# Substitutions in a minibinder against an anti-sigma factor antagonist

A lone phenylalanine sits in a loop of the binding site on the target, an anti-sigma factor antagonist from Xanthobacter. The site's helices supply aliphatic side chains, along with several arginines and lysines. The binder has 85 residues and three helices, with an acidic loop after the first.

Target sequence: MKIEKKSLGPDLVLVVLDGRLDIGGAAQVEPEFKAACAEAQVLLVDLSGTPFMASIGIRLLLAGAKGLHRKGGVMRLFACDPQVEKVLRATGVDQLVSIYGTRDEALAVAGVSPASPTAT

Starting binder: QNNYYKQLIAEFEAGFDVDEFNFDDDDDEEDDEEWREFNKQMKKQLKKVLEEFRKNGESKEEAGKKIARVLRTLVSKLAKKLKKR

Predicted complex (target, then binder):
């Protein structure tokens, strides 16, 4: 399992997860995922490459959301595999962490000022 | 069998200890009471579900549904308390 962390701004971090969020996958990405949560006020999590979400994966997301909530930040998930989205909704994660269909939807909610144009 | 509930039991079949599935490792002094109660109930209830699964030979689907119910109940309660709406 692989993780890519990308700063999109001082307080905006994108994390891309590629692989299964099982015991091994979660353990491999946890240090960098925790670091991303610590750096961000808004953490966007791309789940398009994650076809499987075990309970330990749910724990990883909830732990990150806890850290973000403590500092007034938020976590947003997007591009979920249909089966993973069903797991996230069945476990109630969607009531703590917002889930979007695409990166653009997650970005539009996260940081676009009400009057801000998208292009200069 | 394309039942997504089976994803929730997978690591526990591999022998993962439920005592490691928690949020109380090193920062309880700064945790809100809501997060501490959430962690306490989640660990307690998941441990009970897994004991029943291992002892009674429940199907993976049934055990996964119980895990989902535990998490949904506790996460929903937590989210309500944290958002105040």
């Amino acid at each position: 399992m692989k993780i890519e962390k990308k700063s999109l701004g001082p307080d905006l971090v994108l994390v891309v997860l590629d692989g299964r969020l099982d015991i091994g996958g979660a353990a491999q990405v946890e240090p960098e995922f925790k670091a991303a949560c610590a750096e961000a006020q808004v953490l966007l999590v791309d789940l398009s490459g994650t076809p499987f979400m075990a309970s330990i994966g749910i724990r990883l997301l909830l732990a990150g959301a806890k850290g973000l909530h403590r500092k007034g930040g938020v976590m947003r998930l997007f591009a979920c595999d249909p089966q993973v989205e069903k797991v996230l909704r069945a476990t109630g994660v969607d009531q703590l962490v917002s889930i979007y269909g695409t990166r653009d939807e997650a970005l539009a909610v996260a940081g676009v000022s009400p009057a801000s144009p998208t292009a200069t | 069998q394309n039942n997504y509930y089976k994803q929730l039991i997978a690591e526990f079949e591999a022998g993962f200890d439920v005592d490691e599935f928690n949020f109380d490792d090193d920062d309880d002094e700064e945790d809100d009471e809501e997060w501490r109660e959430f962690n306490k109930q989640m660990k307690k209830q998941l441990k009970k579900v897994l004991e029943e699964f291992r002892k009674n030979g429940e199907s993976k689907e049934e055990a996964g549904k119980k895990i989902a119910r535990v998490l949904r109940t506790l996460v929903s309660k937590l989210a309500k308390k944290l958002k105040k709406r």

All structures and effects on binding here are computed, reflecting a model's judgment of the interface rather than measurement. Each mutant is made from, and compared with, the best design so far, called the template.

## Mutant 1

Substituting V to I at position 75, in binder helix 3, is expected to make little difference. Valine rests against target L62 and G92, and isoleucine also reaches V93 and L96. The nonpolar patch apparently accommodates an extra carbon without rewarding it, and the template keeps valine.

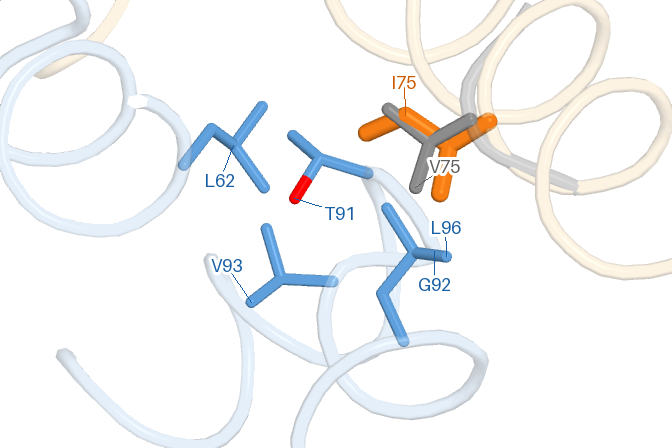
V to I at position 75, with the old side chain gray, the new one orange, and target L62, G92, V93 and L96 blue. Here and below, any dashes link polar atoms that lie close in one sampled model; a bond that most other predictions lack is treated as absent in the text.

## Mutant 2

For F to W at position 21, in the binder's loop, the predicted effect is neutral. Phenylalanine touches target S55, I56 and R59. The larger indole gives up I56, while the backbone of binder E20 gains a hydrogen bond to target R59. These changes may offset each other, and the substitution is dropped.

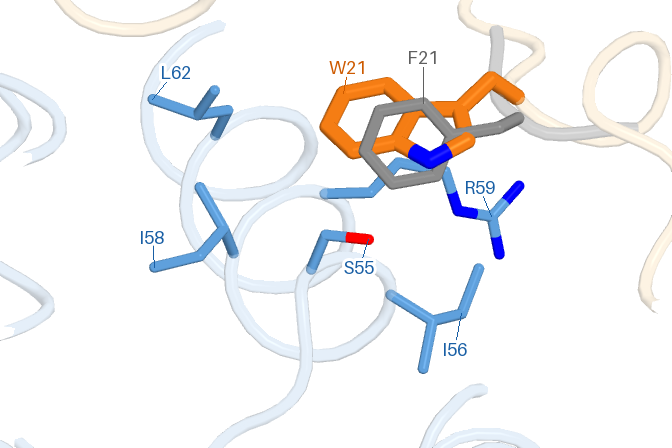
F to W at position 21, with target S55, I56 and R59.

## Mutant 3

Together, L to E at position 8, E to L at position 11 and F to L at position 23 leave predicted binding about level. The binder shifts, and in helix 1, position 8 leaves target S55, V87 and T91, while leucine at 11 cannot make glutamate's hydrogen bonds to the S55 and I56 backbone. Loop residue 23 retains only target R59. New contacts with target A54 and K66 may compensate, but hardly explain such tolerance. The template is unchanged.

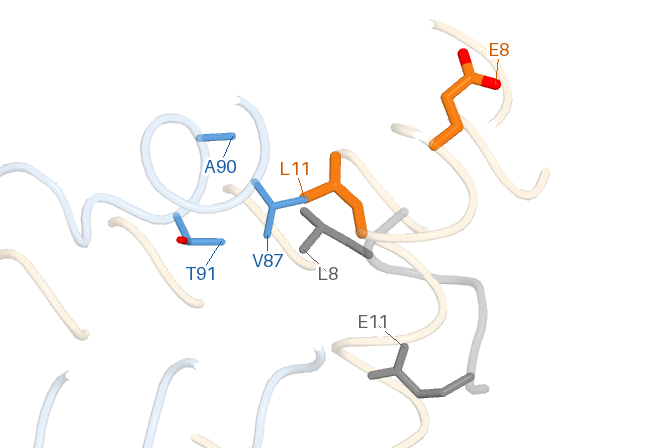
L to E at position 8 and E to L at position 11, with target V87, A90 and T91, the old binder overlaid on the new pose.

## Mutant 4

With V to Y at position 75, the mutant is expected to be a much weaker binder. Tyrosine keeps valine's partners and adds target T91, V93 and L96, yet binder Y4 loses target K86, and binder L8 no longer lies against S55 and T91. The rigid ring probably fits only at the expense of helix 1. Valine stays.

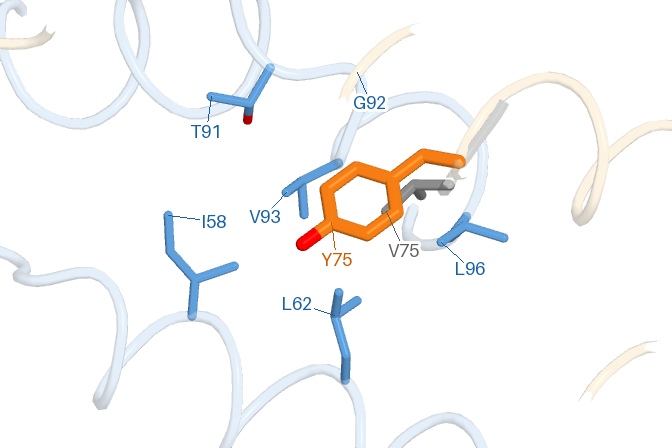
V to Y at position 75, with target L62, T91, V93 and L96.

## Mutant 5

Combining E to Q at position 30, F to R at position 38 and L to K at position 71 makes the design far less likely to bind, by the model. The mutant cannot be placed reliably, so its contacts are unknown. In the template, loop residue 30 has no lasting partner, while F38 in helix 2 meets target L62 and L71 in helix 3 meets target T91. Charging two hydrophobic contacts is a plausible cause, though no substitution is isolated. None is kept.

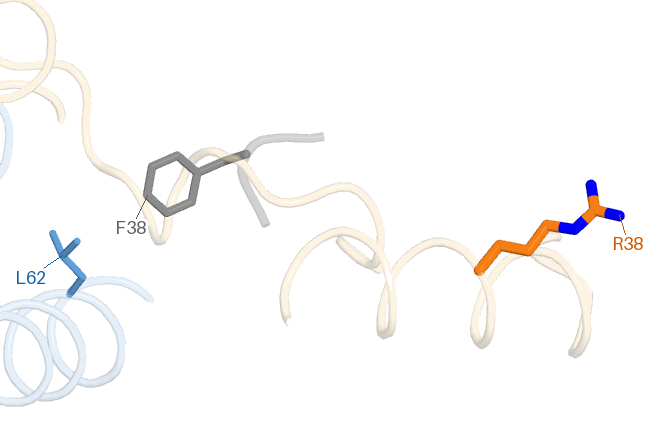
F to R at position 38, with target L62, the mutant overlaid on the template's pose.

## Mutant 6

Changing N to S at position 2, near the start of helix 1, is expected neither to help nor to hurt. Asparagine only grazes target Q83, so the shorter serine, which finds no regular partner, probably has little to lose. The template stands.

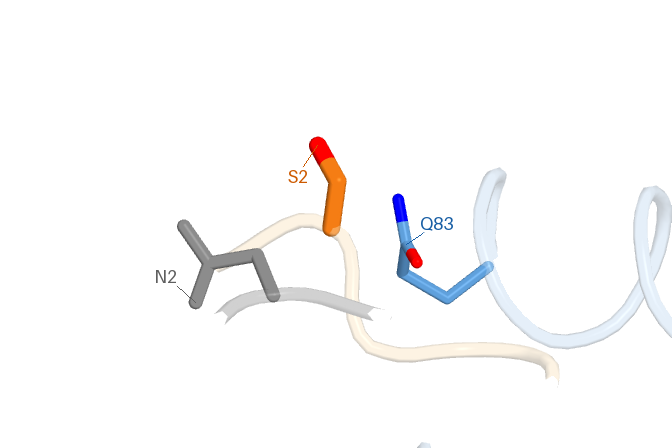
N to S at position 2, with target Q83.

## Mutant 7

The predicted effect of V to M at position 75 is negligible. Like isoleucine, methionine adds target V93 and L96 to valine's contacts, and binder L78 replaces A79 against L96. A flexible nonpolar chain seems to adapt where tyrosine cannot, but it is not carried forward.

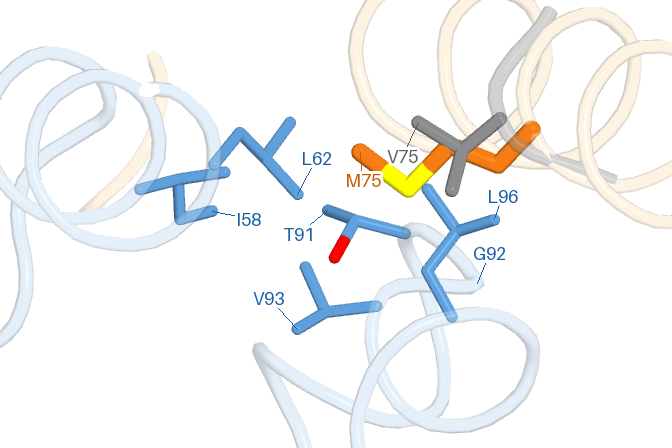
V to M at position 75, with target L62, G92, V93 and L96.

## Mutant 8

Substituting V to N at position 75 is expected to hurt. Asparagine still touches target L62 and G92 and adds a hydrogen bond to the T91 backbone. However, the binder moves, and its E11 loses contact with target I23 and the I56 backbone. That new bond may not repay the cost of stripping water from an amide among leucines. The template retains valine.

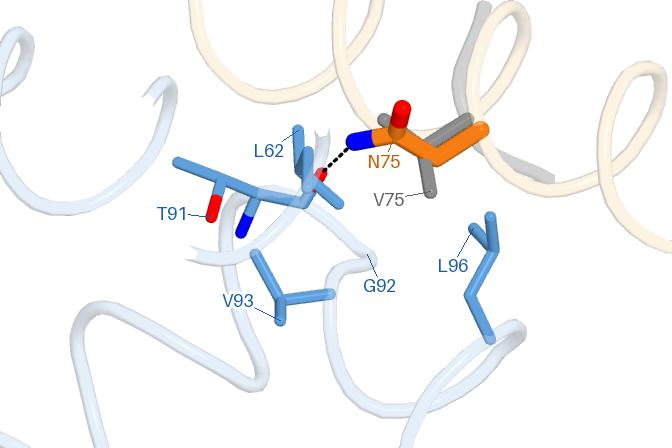
V to N at position 75, with target L62, T91, G92 and L96.

## Mutant 9

A mutant with F to W at position 12, W to L at position 35 and N to F at position 39 is about as likely to bind as the template, by the model. In helix 1, position 12 loosens its contact with target S55. In helix 2, position 35 releases target K66, which the new F39 only brushes. Salt bridges from binder D28 to target K66 and R70 may make up the difference. All three are set aside.

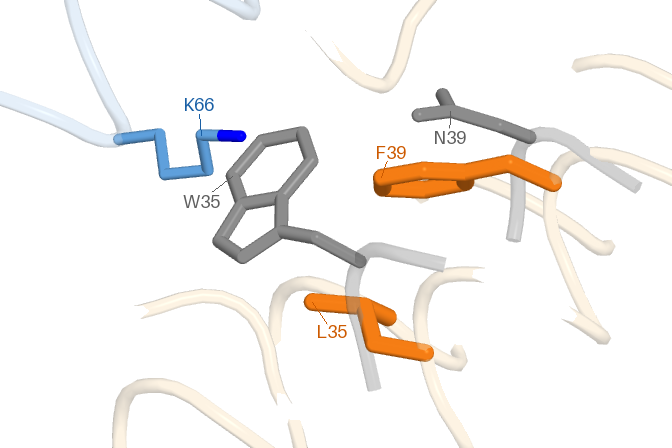
W to L at position 35 and N to F at position 39, with target K66, the old binder overlaid on the new pose.

## Mutant 10

Little change is predicted from D to I at position 31, R to H at position 72 and A to Q at position 79. Loop residue 31 trades salt bridges with target K66 and R70 for packing against R70. In helix 3, histidine preserves contact with target A90, T91 and G92, exchanging a hydrogen bond to the R89 backbone for one to Q95. Glutamine keeps alanine's partners. The trades appear to balance, and the template remains.

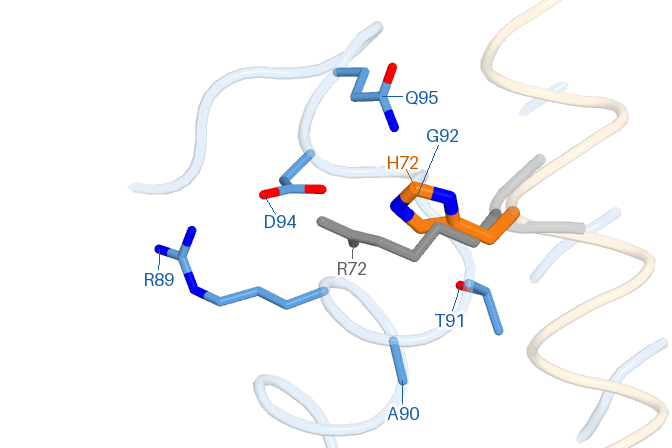
R to H at position 72, with target R89, A90, T91, G92 and Q95.

## Mutant 11

With N to Q at position 2, the binder is expected to be about equally strong. As with serine, the faint contact with target Q83 disappears, suggesting that this position contributes little. Asparagine is retained.

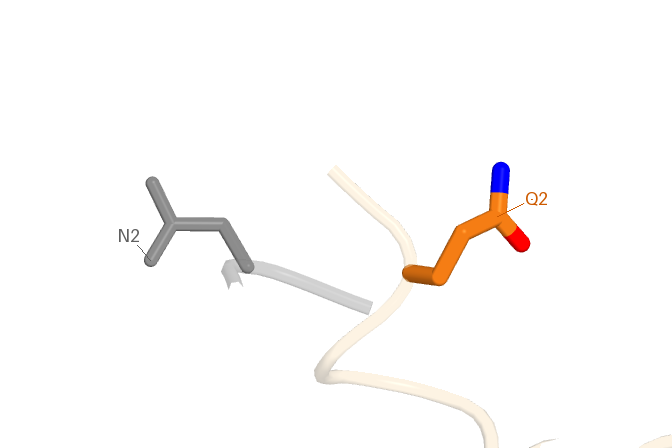
N to Q at position 2, the old binder overlaid on the new pose, with no target residue near enough to draw.

## Mutant 12

For L to N at position 8, F to D at position 38 and R to H at position 72, the predicted effect is negative. In a shifted pose, asparagine hydrogen-bonds to target S55 but lacks leucine's packing against V87 and T91. Aspartate abandons target L62, and histidine retains only T91. Since mutant 10 tolerates this histidine, suspicion falls on the two lost hydrophobic side chains, without proof. The set is discarded.

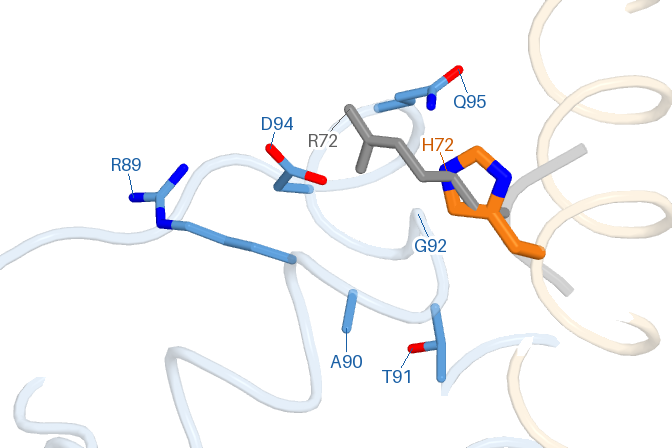
R to H at position 72, with target R89, A90, T91 and G92.

## Mutant 13

With F to Y at position 21, the mutant is expected to be a stronger binder. The ring leaves target S55 but stays against I56 and R59, and the residue now hydrogen-bonds to R59. Binder F23 gains contact with I56 and a backbone hydrogen bond to R59. Binder E11 switches a hydrogen bond from the backbone of target S55 to that of I23.

Tyrosine plausibly suits this mixed surface because it adds a polar hydroxyl while preserving the I56 packing that tryptophan loses. This mutant becomes the template.

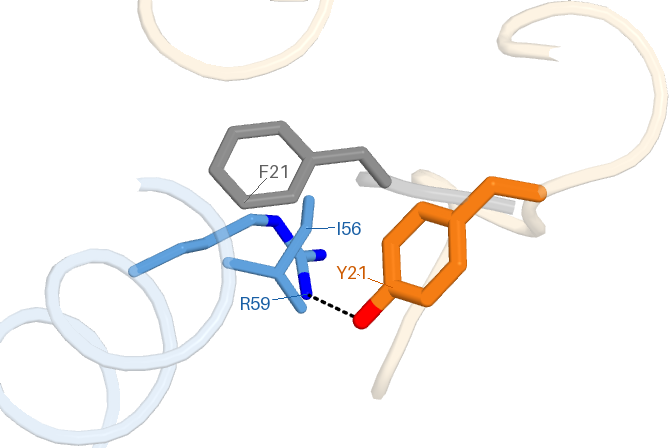
F to Y at position 21, with target I56 and R59, the old binder overlaid on the new pose.

## Mutant 14

Changing A to T at position 14, in helix 1, has no appreciable predicted effect. Neither residue engages the target consistently, so threonine's hydroxyl and methyl presumably go unused there. Alanine stays.

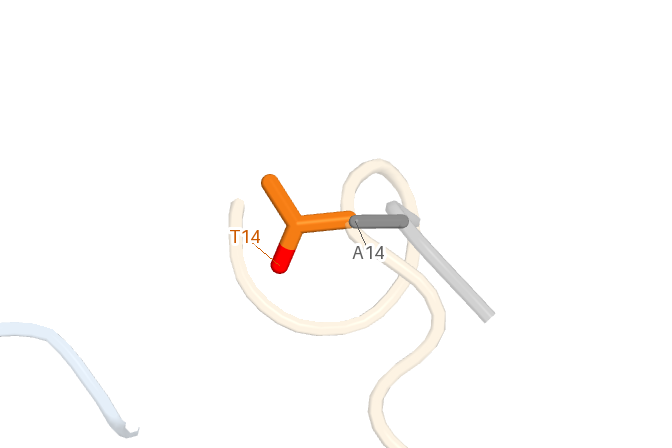
A to T at position 14, with no target residue near enough to draw.

## Mutant 15

Substituting L to R at position 71 is expected to hurt greatly. Arginine keeps leucine's contact with target T91 and hydrogen-bonds to S55, but the binder repositions. Its Y4 loses target K86, and its Q7 loses Q83 and V87. A long, charged side chain here seems to unseat helix 1, which also casts suspicion on the lysine in mutant 5. The template keeps leucine.

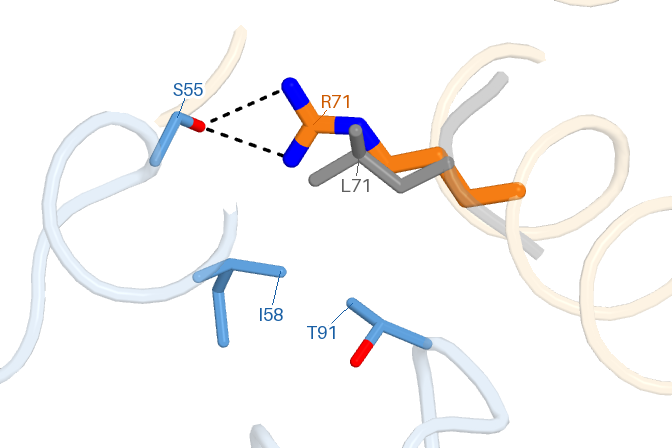
L to R at position 71, with target S55, I58 and T91.

## Mutant 16

Together, D to E at position 17, K to R at position 83 and R to Q at position 85 make the design more likely to bind, by the model. Position 17, in helix 1, has no stable target contact before or after. In helix 3, position 83 goes from hydrogen-bonding the backbone of target Q95 to merely brushing that residue. The terminal glutamine grazes target R70.

Removing a positive charge near R70 might help, as might separating binder D25 from target E30, although D25 also loses a salt bridge to target K34. The contacts give no clear explanation, and all three substitutions enter the template together.

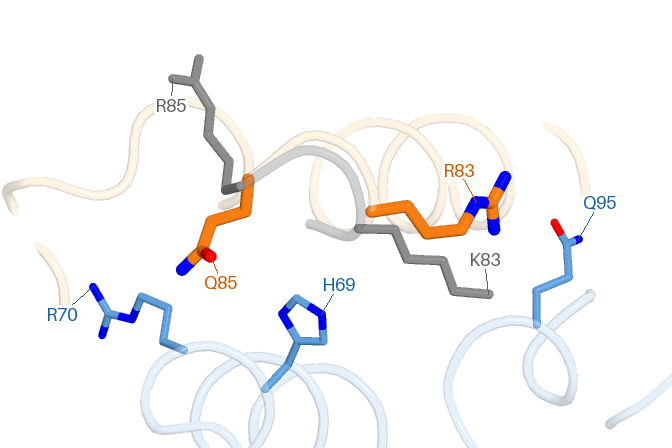
K to R at position 83 and R to Q at position 85, with target H69, R70 and Q95.

## Mutant 17

The predicted effect of E to W at position 11, L to M at position 46 and A to M at position 68 is strongly negative. Despite the like charge of target D22, glutamate nestles against I23, F52 and A54 and accepts a hydrogen bond from the I23 backbone. Tryptophan instead lies against target I58 and T91 in an altered pose. Position 46, in helix 2, loses a marginal contact with target S55, while position 68, in helix 3, settles against T91. Losing glutamate is the likeliest cause, though it is not isolated. None is adopted.

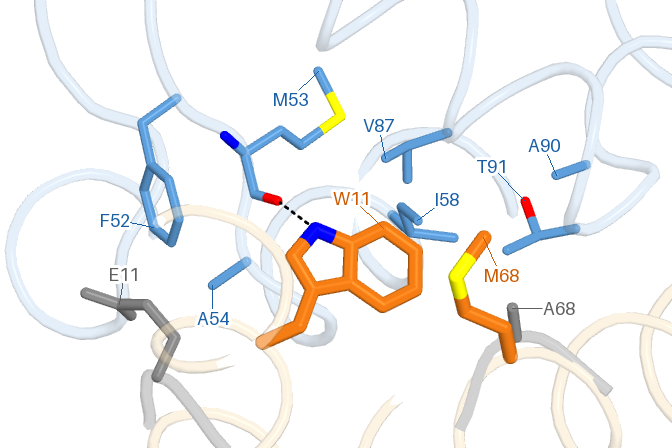
E to W at position 11 and A to M at position 68, with target F52, A54, I58 and T91, the old binder overlaid on the new pose.

## Mutant 18

With Y to F at position 4, E to Y at position 20 and W to A at position 35, a much weaker binder is expected. Binder Y4 lies against target F52, Q83, V84 and V87 and hydrogen-bonds to the M53 backbone. Phenylalanine lacks the hydroxyl and meets K86, V87 and A90 as the binder shifts. Loop residue 20 loses target I23. Tryptophan at 35 covers target R59, L62, A63 and K66, whereas alanine scarcely reaches K66. Any of these losses may contribute, and the template stays.

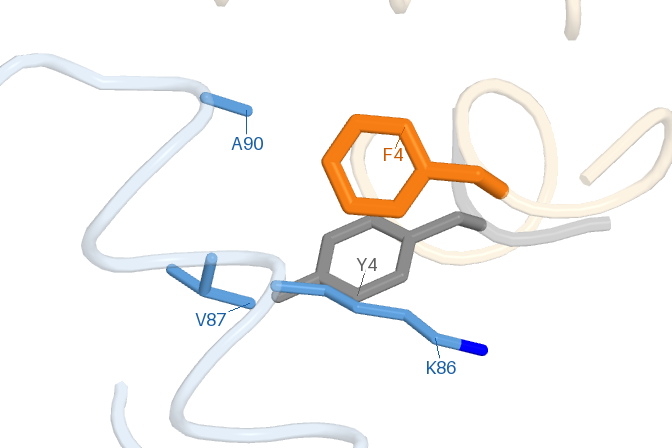
Y to F at position 4, with target K86, V87 and A90, the old binder overlaid on the new pose.

## What the target wants from a binder

The best design is mutant 16, carrying F to Y at position 21, D to E at position 17, K to R at position 83 and R to Q at position 85. Its interface is confidently modelled, and it is expected to be a much stronger binder than the starting design.

Final binder: QNNYYKQLIAEFEAGFEVDEYNFDDDDDEEDDEEWREFNKQMKKQLKKVLEEFRKNGESKEEAGKKIARVLRTLVSKLAKKLRKQ

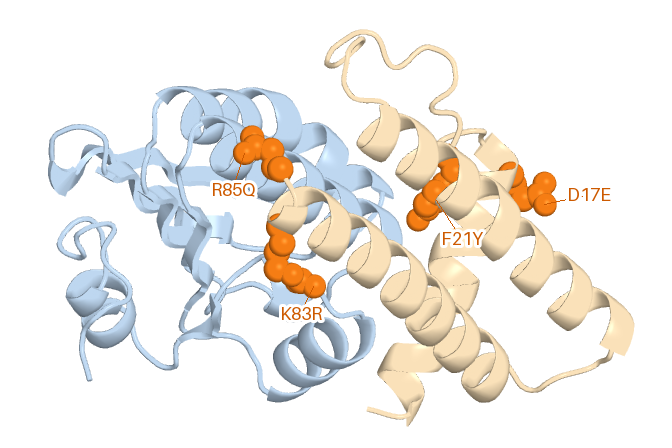
The final complex, with the target pale blue, the binder pale orange and side chains that differ from the start as orange spheres.

The predictions favor tyrosine at binder position 21, the only substitution to improve the design alone. In the final model it lies against target S55 and I56, with its hydrogen bond now going to the I56 backbone. They also favor keeping Y4 and E11, which flank target F52 and hydrogen-bond to the target's backbone, although that evidence comes from combined substitutions.

Elsewhere, the favored design sets hydrophobic L8 against target F52 and A54, aromatic W35 and F38 against target L62, and L71 against target T91. Position 75 suits valine, isoleucine or methionine. Binder R72 bonds to the backbone of target R89 and A90, while acidic loop residues pair with target K34, R59 and K66.

The predictions disfavor a positive charge at 71 and a bulky ring or polar amide at 75. Less directly, they argue against charge at 38 and tryptophan at 11. An added contact is a poor trade in these models when helix 1 loses its hold on the target.